# An antibody Fv against ribosomal protein L23

The surface this antibody covers is made of two helices, the loops beside them and a small piece of strand, with charged side chains lying among aromatic and aliphatic ones. It belongs to the 50S ribosomal protein L23 of Ignisphaera.

Target sequence: MNNEESRIVDKNKTVISFVTTEKAYLLAEKYNYIVIKTYRSVNKKQIKEFIEKSYNVKVVKVNTLIDRDGYKKAYVKLAPEYRALDIMERTSR

Starting Fv: VH: QVQLVQSGAEVKKPGASVKVSCKASGYTIKFWGMNWMRQAPGQGLEWMGWIQAYDNSIKYADKFQGRVTFTLDTSISTAYMELSRLRSDDTAVYYCARGAWGATAFAYWGQGTLVTVSS VL: DVVMTQSPLSLPVTLGQPASISCRSSQSFLNIYLSNRFHWYLQKPGQSPQLLIYKISNRASGVPDRFSGSGSGTDFTLKISRVEAEDVGVYYCMQALINSPTFGQGTKLEIK

This is the structural model for those sequences.
């Protein structure tokens, strides 16, 4: 239990995982979006706040849909000062 | 090319207010944050805060909280900074600035607006 | 808030000689999402500040390759390999954490 100081606090399990498919990397490179999987109960405001605080970025908008597996997929566009690829490359290890 | 053009110099009395404009061209102002700095004569740079149209968020530096107001008019691509209850130590050159693509560094600066507060 | 301390505050230099400016942060920039928030500006006499180096070591557009930046943690350095007359002005380091950017006090570079 010695990771508390370095751990991102996510009390509500706001993000289940990042989507790291080739299409997701294309969206990051071309349009500055990150793509995440979340629970259906997590709203756009919660997603925006969690991403901004966890990765020290600004979010322009969040678009969501419910995927066929019943989870929410969120498309999170970052402000131009921040690169979506920087986040995705670090989270895909 | 990105340009930020500020309103002209102003002379004010203590207790008054001043409103400085910053007109942006060469980019879409609503997709970017706008930062405000000031520099007293012979002194260093001081950040006053930022305003962002795309999420309607504003941050004021603690020193200016309660005295400064930032606004945007995206229809004319212009940002405004208003400082109230002026005092002599508010004499400074005021700058607007925008970040860079892929960096939070201020890549583009207005020409500055001298505000002089004297009795 | 993060305090940025520059050294020296006054830097007289002979034309053609190297110059070095130090900036120390009161907080460490070890978090990888924060390391790209350190920048340098030059304010030439009578002008607005201009971006010189961004993200510690990247030269802004139009900046000559005699300028270089380095550093990590709390210690950052700007170097000029050969000072030219056009390099006169005040150099500022800056951290741009999401909530409160802060500048160093400035280093005035003059030709002696």
């Amino acid at each position: 239990m010695n990771n508390e100081e370095s751990r991102i606090v996510d009390k509500n399990k706001t993000v289940i995982s990042f989507v790291t498919t080739e299409k997701a990397y294309l969206l990051a490179e071309k349009y500055n979006y990150i793509v995440i999987k979340t629970y259906r109960s997590v709203n756009k405001k919660q997603i925006k706040e969690f991403i901004e605080k966890s990765y020290n970025v600004k979010v322009v908008k969040v678009n969501t849909l419910i995927d066929r597996d019943g989870y929410k997929k969120a498309y999170v566009k970052l402000a131009p000062e921040y690169r979506a690829l920087d986040i995705m490359e670090r989270t895909s290890r | 090319q990105v340009q930020l053009v500020q309103s002209g110099a102003e002379v004010k009395k203590p207790g008054a207010s001043v409103k400085v404009s910053c007109k942006a061209s060469g980019y879409t102002i609503k997709f970017w944050g706008m930062n405000w700095m000031r520099q007293a004569p012979g002194q260093g740079l001081e950040w006053m805060g930022w305003i962002q149209a795309y999420d309607n968020s504003i941050k004021y530096a603690d020193k200016f909280q309660g005295r400064v107001t930032f606004t945007l008019d995206t229809s004319i691509s212009t940002a405004y900074m208003e400082l109230s209850r002026l005092r002599s130590d508010d004499t400074a050159v005021y700058y607007c600035a925008r970040g860079a693509w892929g960096a939070t560094a201020f890549a583009y600066w207005g020409q500055g607006t001298l505000v002089t507060v004297s009795s | 808030d993060v305090v940025m301390t520059q050294s020296p505050l006054s830097l007289p230099v002979t034309l053609g000689q190297p110059a070095s400016i130090s900036c120390r942060s009161s907080q460490s920039f070890l978090n990888i999402y924060l390391s790209n928030r350190f920048h340098w500006y030059l304010q030439k006499p009578g002008q607005s500040p201009q971006l010189l180096i961004y993200k510690i070591s990247n030269r802004a557009s139009g900046v000559p390759d005699r300028f270089s930046g380095s550093g990590s943690g709390t210690d950052f350095t700007l170097k000029i390999s050969r000072v030219e007359a056009e390099d006169v002005g005040v150099y500022y380091c800056m951290q741009a954490l999401i909530n409160s950017p802060t500048f160093g006090q400035g280093t005035k570079l003059e030709i002696k």

Every structure and every verdict on binding here is computed, not measured. Residues are numbered sequentially along each chain, without an antibody numbering scheme. Each round mutates the current lead, the best design up to that point.

## Round 1: heavy-chain W101E and T104P, light-chain I98P

W101E and T104P in CDR-H3, with I98P in CDR-L3, rank lower than the starting Fv. An acid replaces an aromatic ring, and prolines restrict both loops. Neither design can be placed reliably on the target, so contacts offer no explanation. The starting Fv remains the current lead.

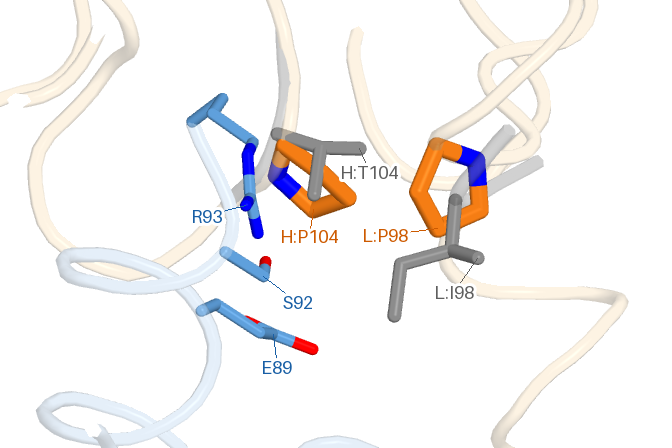
Light-chain I98P and heavy-chain T104P near target Glu89, Ser92 and Arg93, with the old binder laid onto the new pose, old side chains gray, new ones orange and target residues blue. Dashes in these pictures mark polar contacts in a single prediction; the text counts only contacts that most of the models share.

## Round 2: heavy-chain T104P, light-chain Y33F and L97F

With T104P in CDR-H3, Y33F in CDR-L1 and L97F in CDR-L3, predicted affinity is higher, and all three are kept. A defined complex now emerges. Light-chain Phe33 rests against target Ile87 and Arg90, whose hydrocarbon portions plausibly suit a ring without a hydroxyl. Heavy-chain Pro104 grazes target Glu81 and Tyr82, and light-chain Phe97 just reaches target Asn56. Phe33 makes the most substantial contact, although its contribution is not isolated.

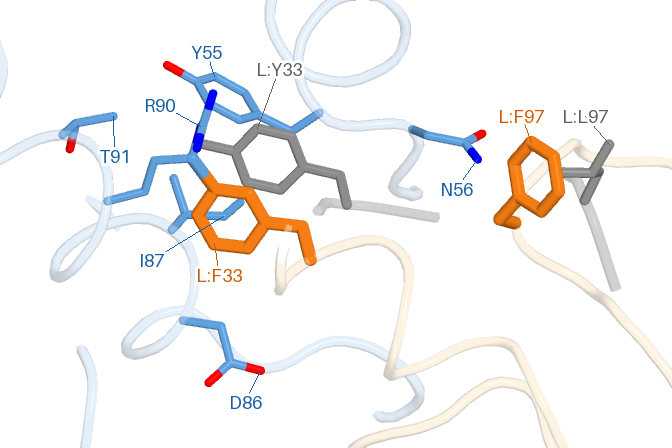
Light-chain Y33F and L97F with target Asn56, Ile87 and Arg90.

## Round 3: heavy-chain W101M and G102Q

The CDR-H3 pair W101M and G102Q ranks far lower and is discarded. In the current lead, heavy-chain Trp101 lies against target Asn32 and Pro80, while Gly102 beside it forms a backbone-to-backbone hydrogen bond with that proline. The variant has no dependable placement. So close an approach of two main chains may leave little room for glutamine.

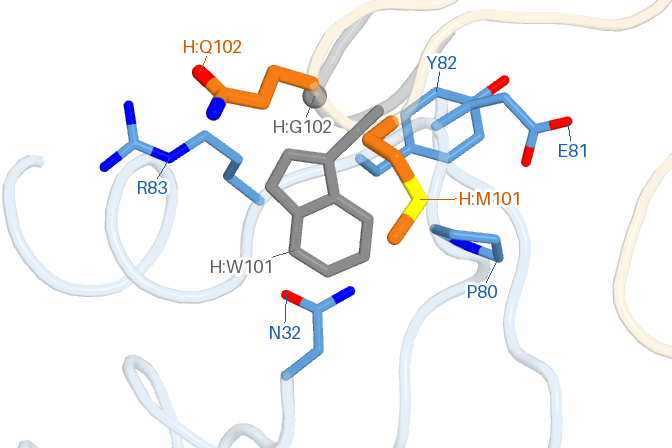
Heavy-chain G102Q and W101M laid onto the earlier pose, near target Asn32, Pro80 and Glu81.

## Round 4: heavy-chain G102V and P104R

Predicted affinity is much lower with G102V and P104R, both in CDR-H3, so the current lead stands. The binding mode becomes uncertain, and with it the glycine's hydrogen bond to target Pro80 and the proline's slight contact with target Glu81 and Tyr82. Glycine permits unusual backbone angles and proline restricts them, so replacing both could reshape the loop.

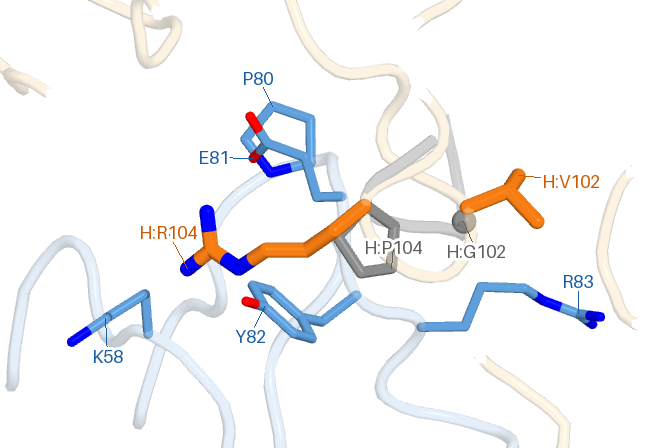
Heavy-chain G102V and P104R laid onto the earlier pose, beside target Pro80, Glu81 and Tyr82.

## Round 5: heavy-chain A103H, light-chain K55Q

Combining A103H in CDR-H3 with K55Q in CDR-L2 gives a far lower rank, and neither is kept. Heavy-chain Ala103 shares a main-chain hydrogen bond with target Glu81, and light-chain Lys55 sits near the like-charged target Arg83. Removing that repulsion ought to help, yet no clear complex forms in the model. One possible cause is that the bulky histidine disturbs the backbone pairing.

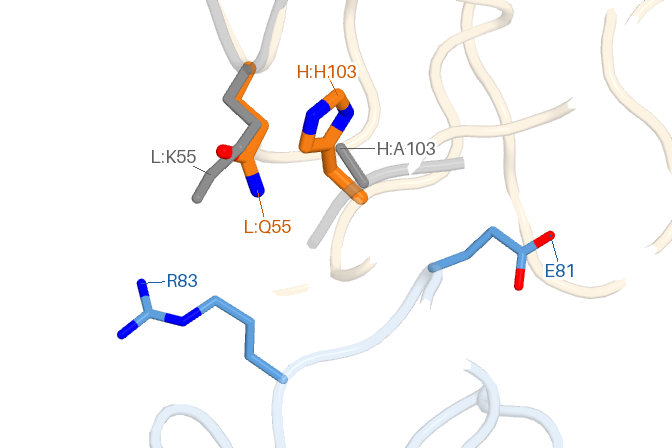
Heavy-chain A103H and light-chain K55Q laid onto the earlier pose, with target Glu81 and Arg83.

## Round 6: heavy-chain W32Y and A103G, light-chain F97N

W32Y in CDR-H1, A103G in CDR-H3 and F97N in CDR-L3 sharply lower predicted affinity and are dropped. Beforehand, heavy-chain Trp32 covers target Pro80 and Glu81, heavy-chain Ala103 bonds to the Glu81 backbone, and light-chain Phe97 brushes target Asn56. Afterwards the Fv has no settled position. A smaller ring, a looser loop and lost hydrophobic surface could each contribute.

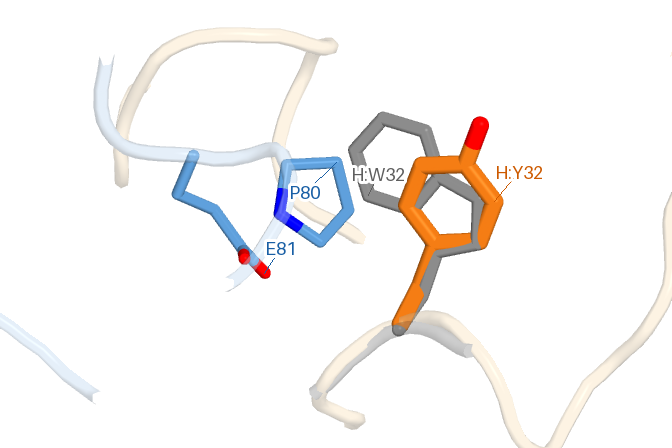
Heavy-chain W32Y laid onto the earlier pose, with target Pro80 and Glu81.

## Round 7: heavy-chain A100P and W101G, light-chain F33Y

A variant with A100P and W101G in CDR-H3 and the reversion F33Y in CDR-L1 ranks far below the current lead, which stays. Heavy-chain Ala100 skims target Pro80 and Glu81, heavy-chain Trp101 meets target Asn32 and Pro80, and light-chain Phe33 lies on target Ile87 and Arg90. Their replacements cannot be located with confidence. Proline and glycine may distort the hydrogen-bonded stretch that follows, and the restored hydroxyl may be costly to bury.

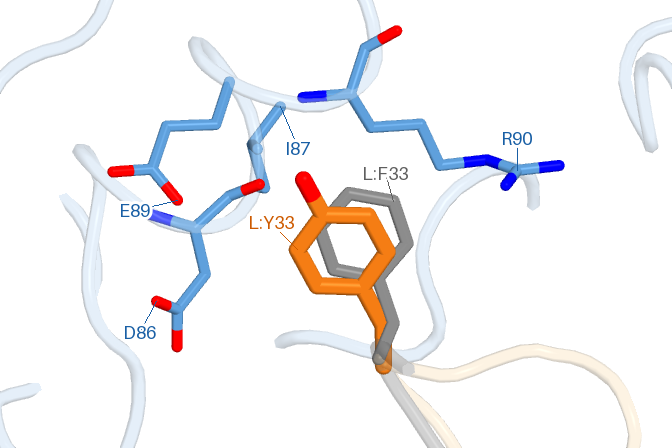
Light-chain F33Y laid onto the earlier pose, near target Asp86, Ile87 and Arg90.

## Round 8: heavy-chain W50K and D55E

After W50K and D55E in CDR-H2, predicted affinity is far lower, and the pair is set aside. In the current lead, heavy-chain Trp50 presses against target Lys58, and heavy-chain Asp55 forms a salt bridge with target Lys48 despite nearby target Glu52. The variant's contacts are uncertain, but a lysine facing Lys58 would probably be repelled, and the longer glutamate might misplace the bridging charge.

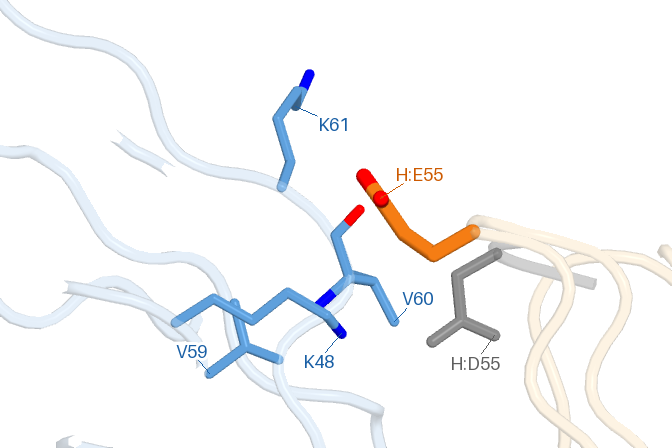
Heavy-chain D55E with target Lys48, Val60 and Lys61.

## Round 9: heavy-chain W32L and Q52D, light-chain R37Y

The design ranks much lower with W32L in CDR-H1, Q52D in CDR-H2 and R37Y in CDR-L1, and none carries forward. Light-chain Arg37 donates a hydrogen bond to the backbone of target Asn56 and leans on target Tyr82, a double role that tyrosine is unlikely to reproduce. The heavy chain also gives up its indole over target Pro80 and Glu81, and a glutamine marginally touching target Lys58. With no reliable model of the new complex, these effects cannot be separated.

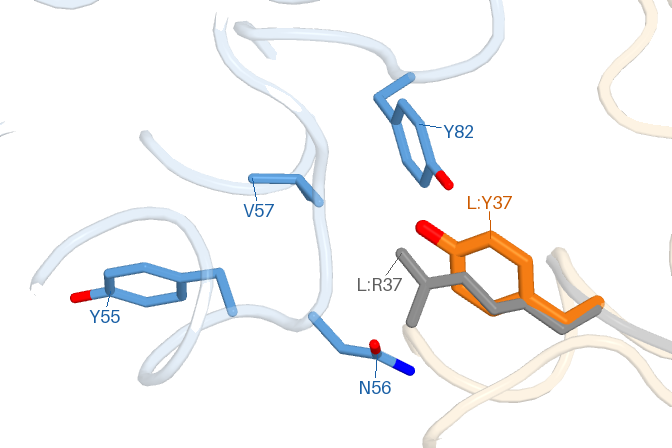
Light-chain R37Y laid onto the earlier pose, near target Tyr55, Asn56 and Tyr82.

## Round 10: heavy-chain Q52A and W101E

Q52A in CDR-H2 and W101E in CDR-H3 raise predicted affinity and enter the current lead. Heavy-chain Ala52 loses the glutamine's faint contact with target Lys58. Heavy-chain Glu101 only grazes target Pro80, whereas tryptophan lay against both it and target Asn32. These reduced contacts do not explain the gain, but they show that the tryptophan is dispensable. W101E also appears in the lower-ranked design of round 1, so a group's outcome need not apply to each member.

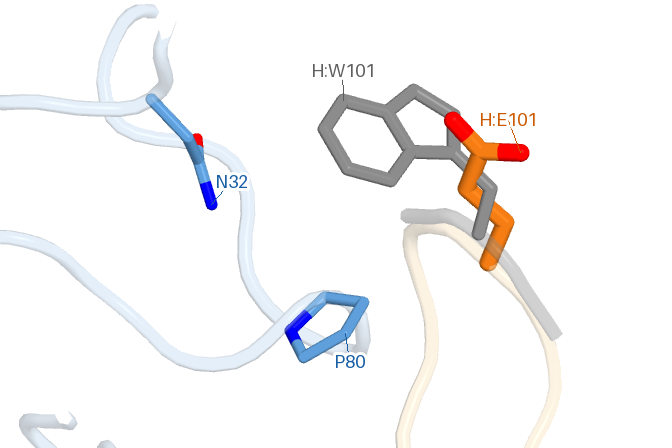
Heavy-chain W101E with target Asn32 and Pro80.

## Round 11: heavy-chain G33S, G99A and A100R

Together, G33S in CDR-H1 and G99A and A100R in CDR-H3 rank higher, and all are retained. The methyl of heavy-chain Ala99 turns a glancing contact with target Glu81 into real packing. Heavy-chain Ser33 and Arg100, like their predecessors, only brush that glutamate, and position 100 no longer reaches target Pro80. A snugger fit at Ala99 may account for the gain, although heavy-chain Trp32 loses its own packing against Glu81.

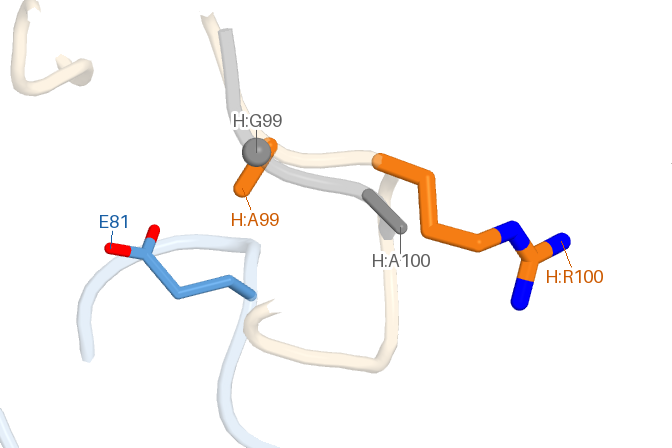
Heavy-chain A100R and G99A around target Glu81.

## Round 12: heavy-chain Y54K, light-chain I32A and F33D

Predicted affinity falls steeply with Y54K in CDR-H2 and I32A and F33D in CDR-L1, leaving the current lead unchanged. Heavy-chain Tyr54 lies across target Lys58 and Val60. Light-chain Ile32 just touches target Arg90, while its neighbor Phe33 nestles among target Tyr55, Ile87 and Arg90. The variant finds no convincing orientation, probably because charges replace two packed rings, with one lysine placed beside another.

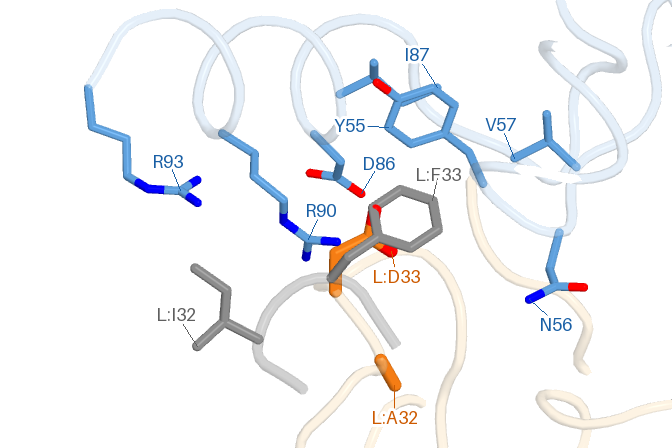
Light-chain F33D and I32A laid onto the earlier pose, near target Tyr55, Ile87 and Arg90.

## Round 13: heavy-chain Y54M and S57Q

Y54M and S57Q, both in CDR-H2, rank far lower and are not adopted. They replace the ring over target Lys58 and Val60 and a serine at the edge of that lysine, and the modelled complex becomes ill defined. Flexible methionine may be a poor substitute for a flat aromatic face, or glutamine may crowd the site.

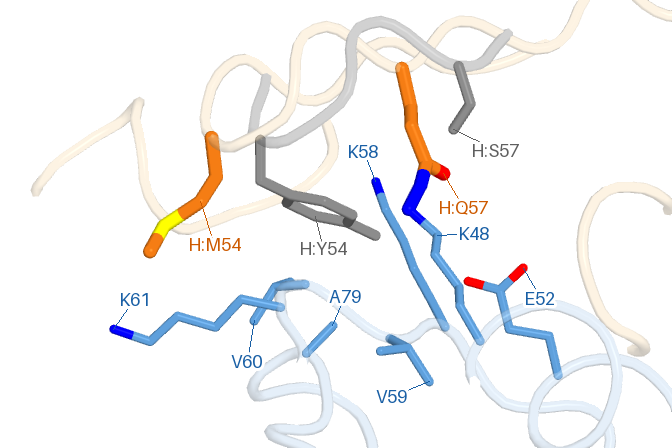
Heavy-chain Y54M and S57Q with target Lys48, Lys58 and Val60.

## Round 14: heavy-chain W32G, light-chain I32W

With W32G in CDR-H1 and I32W in CDR-L1, predicted affinity is much lower, and the current lead holds. Light-chain Trp32 settles against target Asp86 and Arg90, where isoleucine hardly reached the arginine. Heavy-chain Gly32, however, makes no lasting contact, whereas tryptophan covered target Pro80. The lost heavy-chain packing seems to outweigh the added contact, though the new ring may carry its own cost.

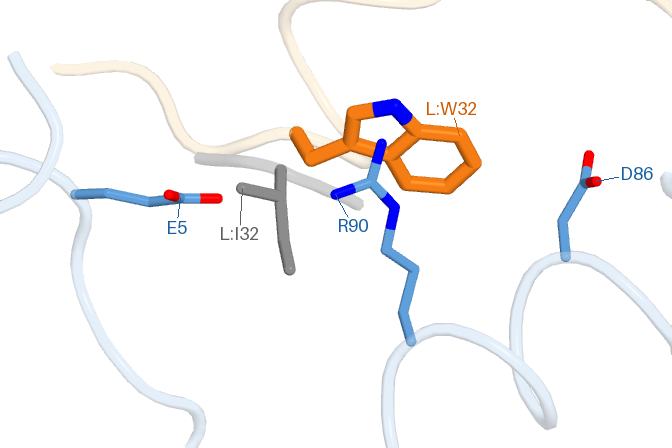
Light-chain I32W with target Glu5, Asp86 and Arg90, the old binder laid onto the new pose.

## Round 15: heavy-chain Y54L and R100S

Pairing Y54L in CDR-H2 with R100S in CDR-H3 lowers the rank greatly, and both are dropped. The variant's placement is unresolved. In the current lead, heavy-chain Arg100 only skims target Glu81, while heavy-chain Tyr54 sits firmly on target Lys58 and Val60. Lysine, methionine and leucine at position 54 all accompany large losses, suggesting that the ring matters, although none is tested alone.

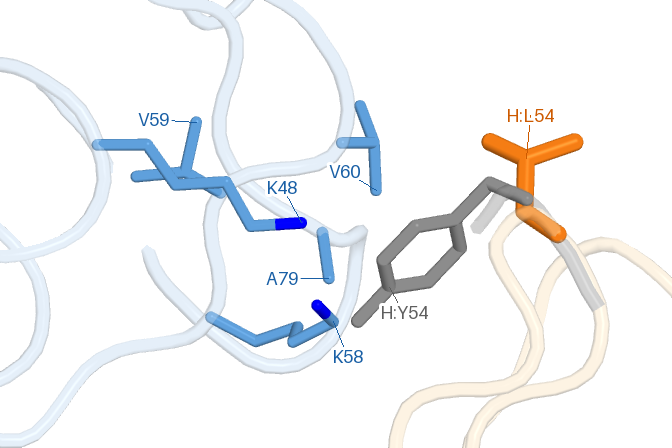
Heavy-chain Y54L with target Lys58, Val59 and Val60.

## Round 16: heavy-chain F31D, light-chain K55Y

F31D in CDR-H1 and K55Y in CDR-L2 give higher predicted affinity and are kept. Heavy-chain Asp31 grazes target Pro80, as phenylalanine did. Light-chain Tyr55 lightly touches target Glu81 and Asp86, and the positive charge near target Arg83 is gone. The Fv also shifts, so that heavy-chain Trp32 regains target Glu81 and light-chain Phe33 reaches target Thr91. Relief of repulsion is a plausible cause, provided that A103H masks the same benefit in round 5.

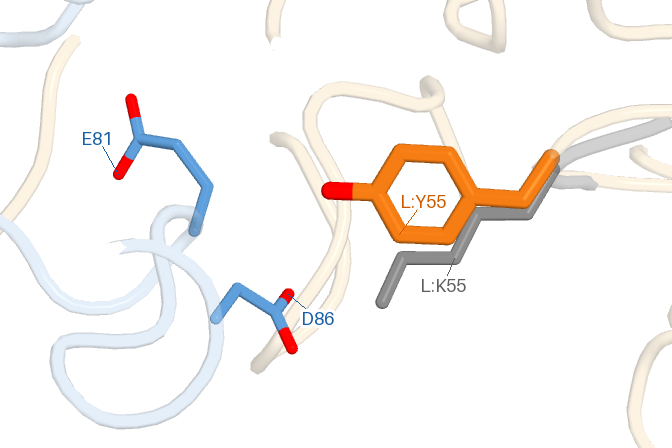
Light-chain K55Y with target Glu81 and Asp86, the old binder laid onto the new pose.

## The resulting design

The round 16 design is the best overall, ranking far higher than the start with a confidently modelled interface. It carries heavy-chain F31D, G33S, Q52A, G99A, A100R, W101E and T104P, and light-chain Y33F, K55Y and L97F.

Final Fv: VH: QVQLVQSGAEVKKPGASVKVSCKASGYTIKDWSMNWMRQAPGQGLEWMGWIAAYDNSIKYADKFQGRVTFTLDTSISTAYMELSRLRSDDTAVYYCARAREGAPAFAYWGQGTLVTVSS VL: DVVMTQSPLSLPVTLGQPASISCRSSQSFLNIFLSNRFHWYLQKPGQSPQLLIYYISNRASGVPDRFSGSGSGTDFTLKISRVEAEDVGVYYCMQAFINSPTFGQGTKLEIK

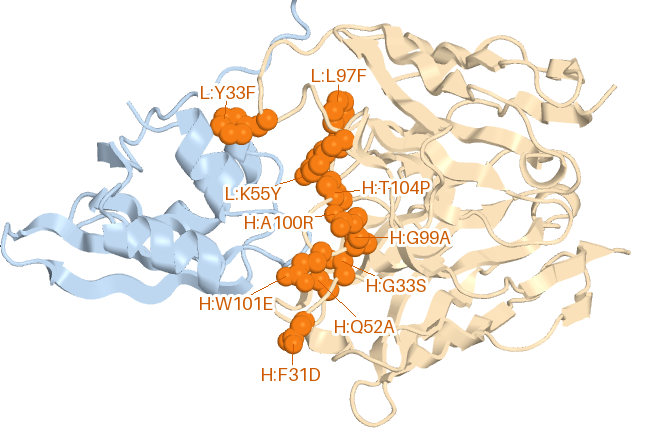
The whole final complex, with the target pale blue, the binder pale orange and side chains that differ from the start as orange spheres.

## What this target wants from a binder

Along the target loop from Pro80 to Tyr82, the predictions favor a close backbone fit. Small heavy-chain residues, Gly102 and Ala103, supply the main-chain hydrogen bonds, while compact Ala99 and Pro104 and the broad ring of Trp32 pack around the loop.

Around target Lys58, they favor aromatic faces and polar partners. Heavy-chain Trp50 and Tyr54 lie against the lysine, heavy-chain Ser57 hydrogen-bonds to it, and heavy-chain Asp55 bridges both it and target Lys48.

On the light chain, the favored design sets nonpolar Phe33 against target Tyr55, Ile87, Arg90 and Thr91, and uses Arg37 to donate hydrogen bonds to the backbone of target Tyr55 and Asn56. Aliphatic light-chain Leu30, Ile32, Leu34 and Ile98 extend the packing, with Ile98 spanning target Asn56 to Lys58 and Tyr82.

The predictions disfavor bulk at heavy-chain 102 and 103, loss of the rings at heavy-chain 32, 50 and 54, and polarity at light-chain 33. Positive charge facing target Lys58 or Arg83 also looks best avoided. Because the mutations come in groups, each preference is an inference from the overall pattern.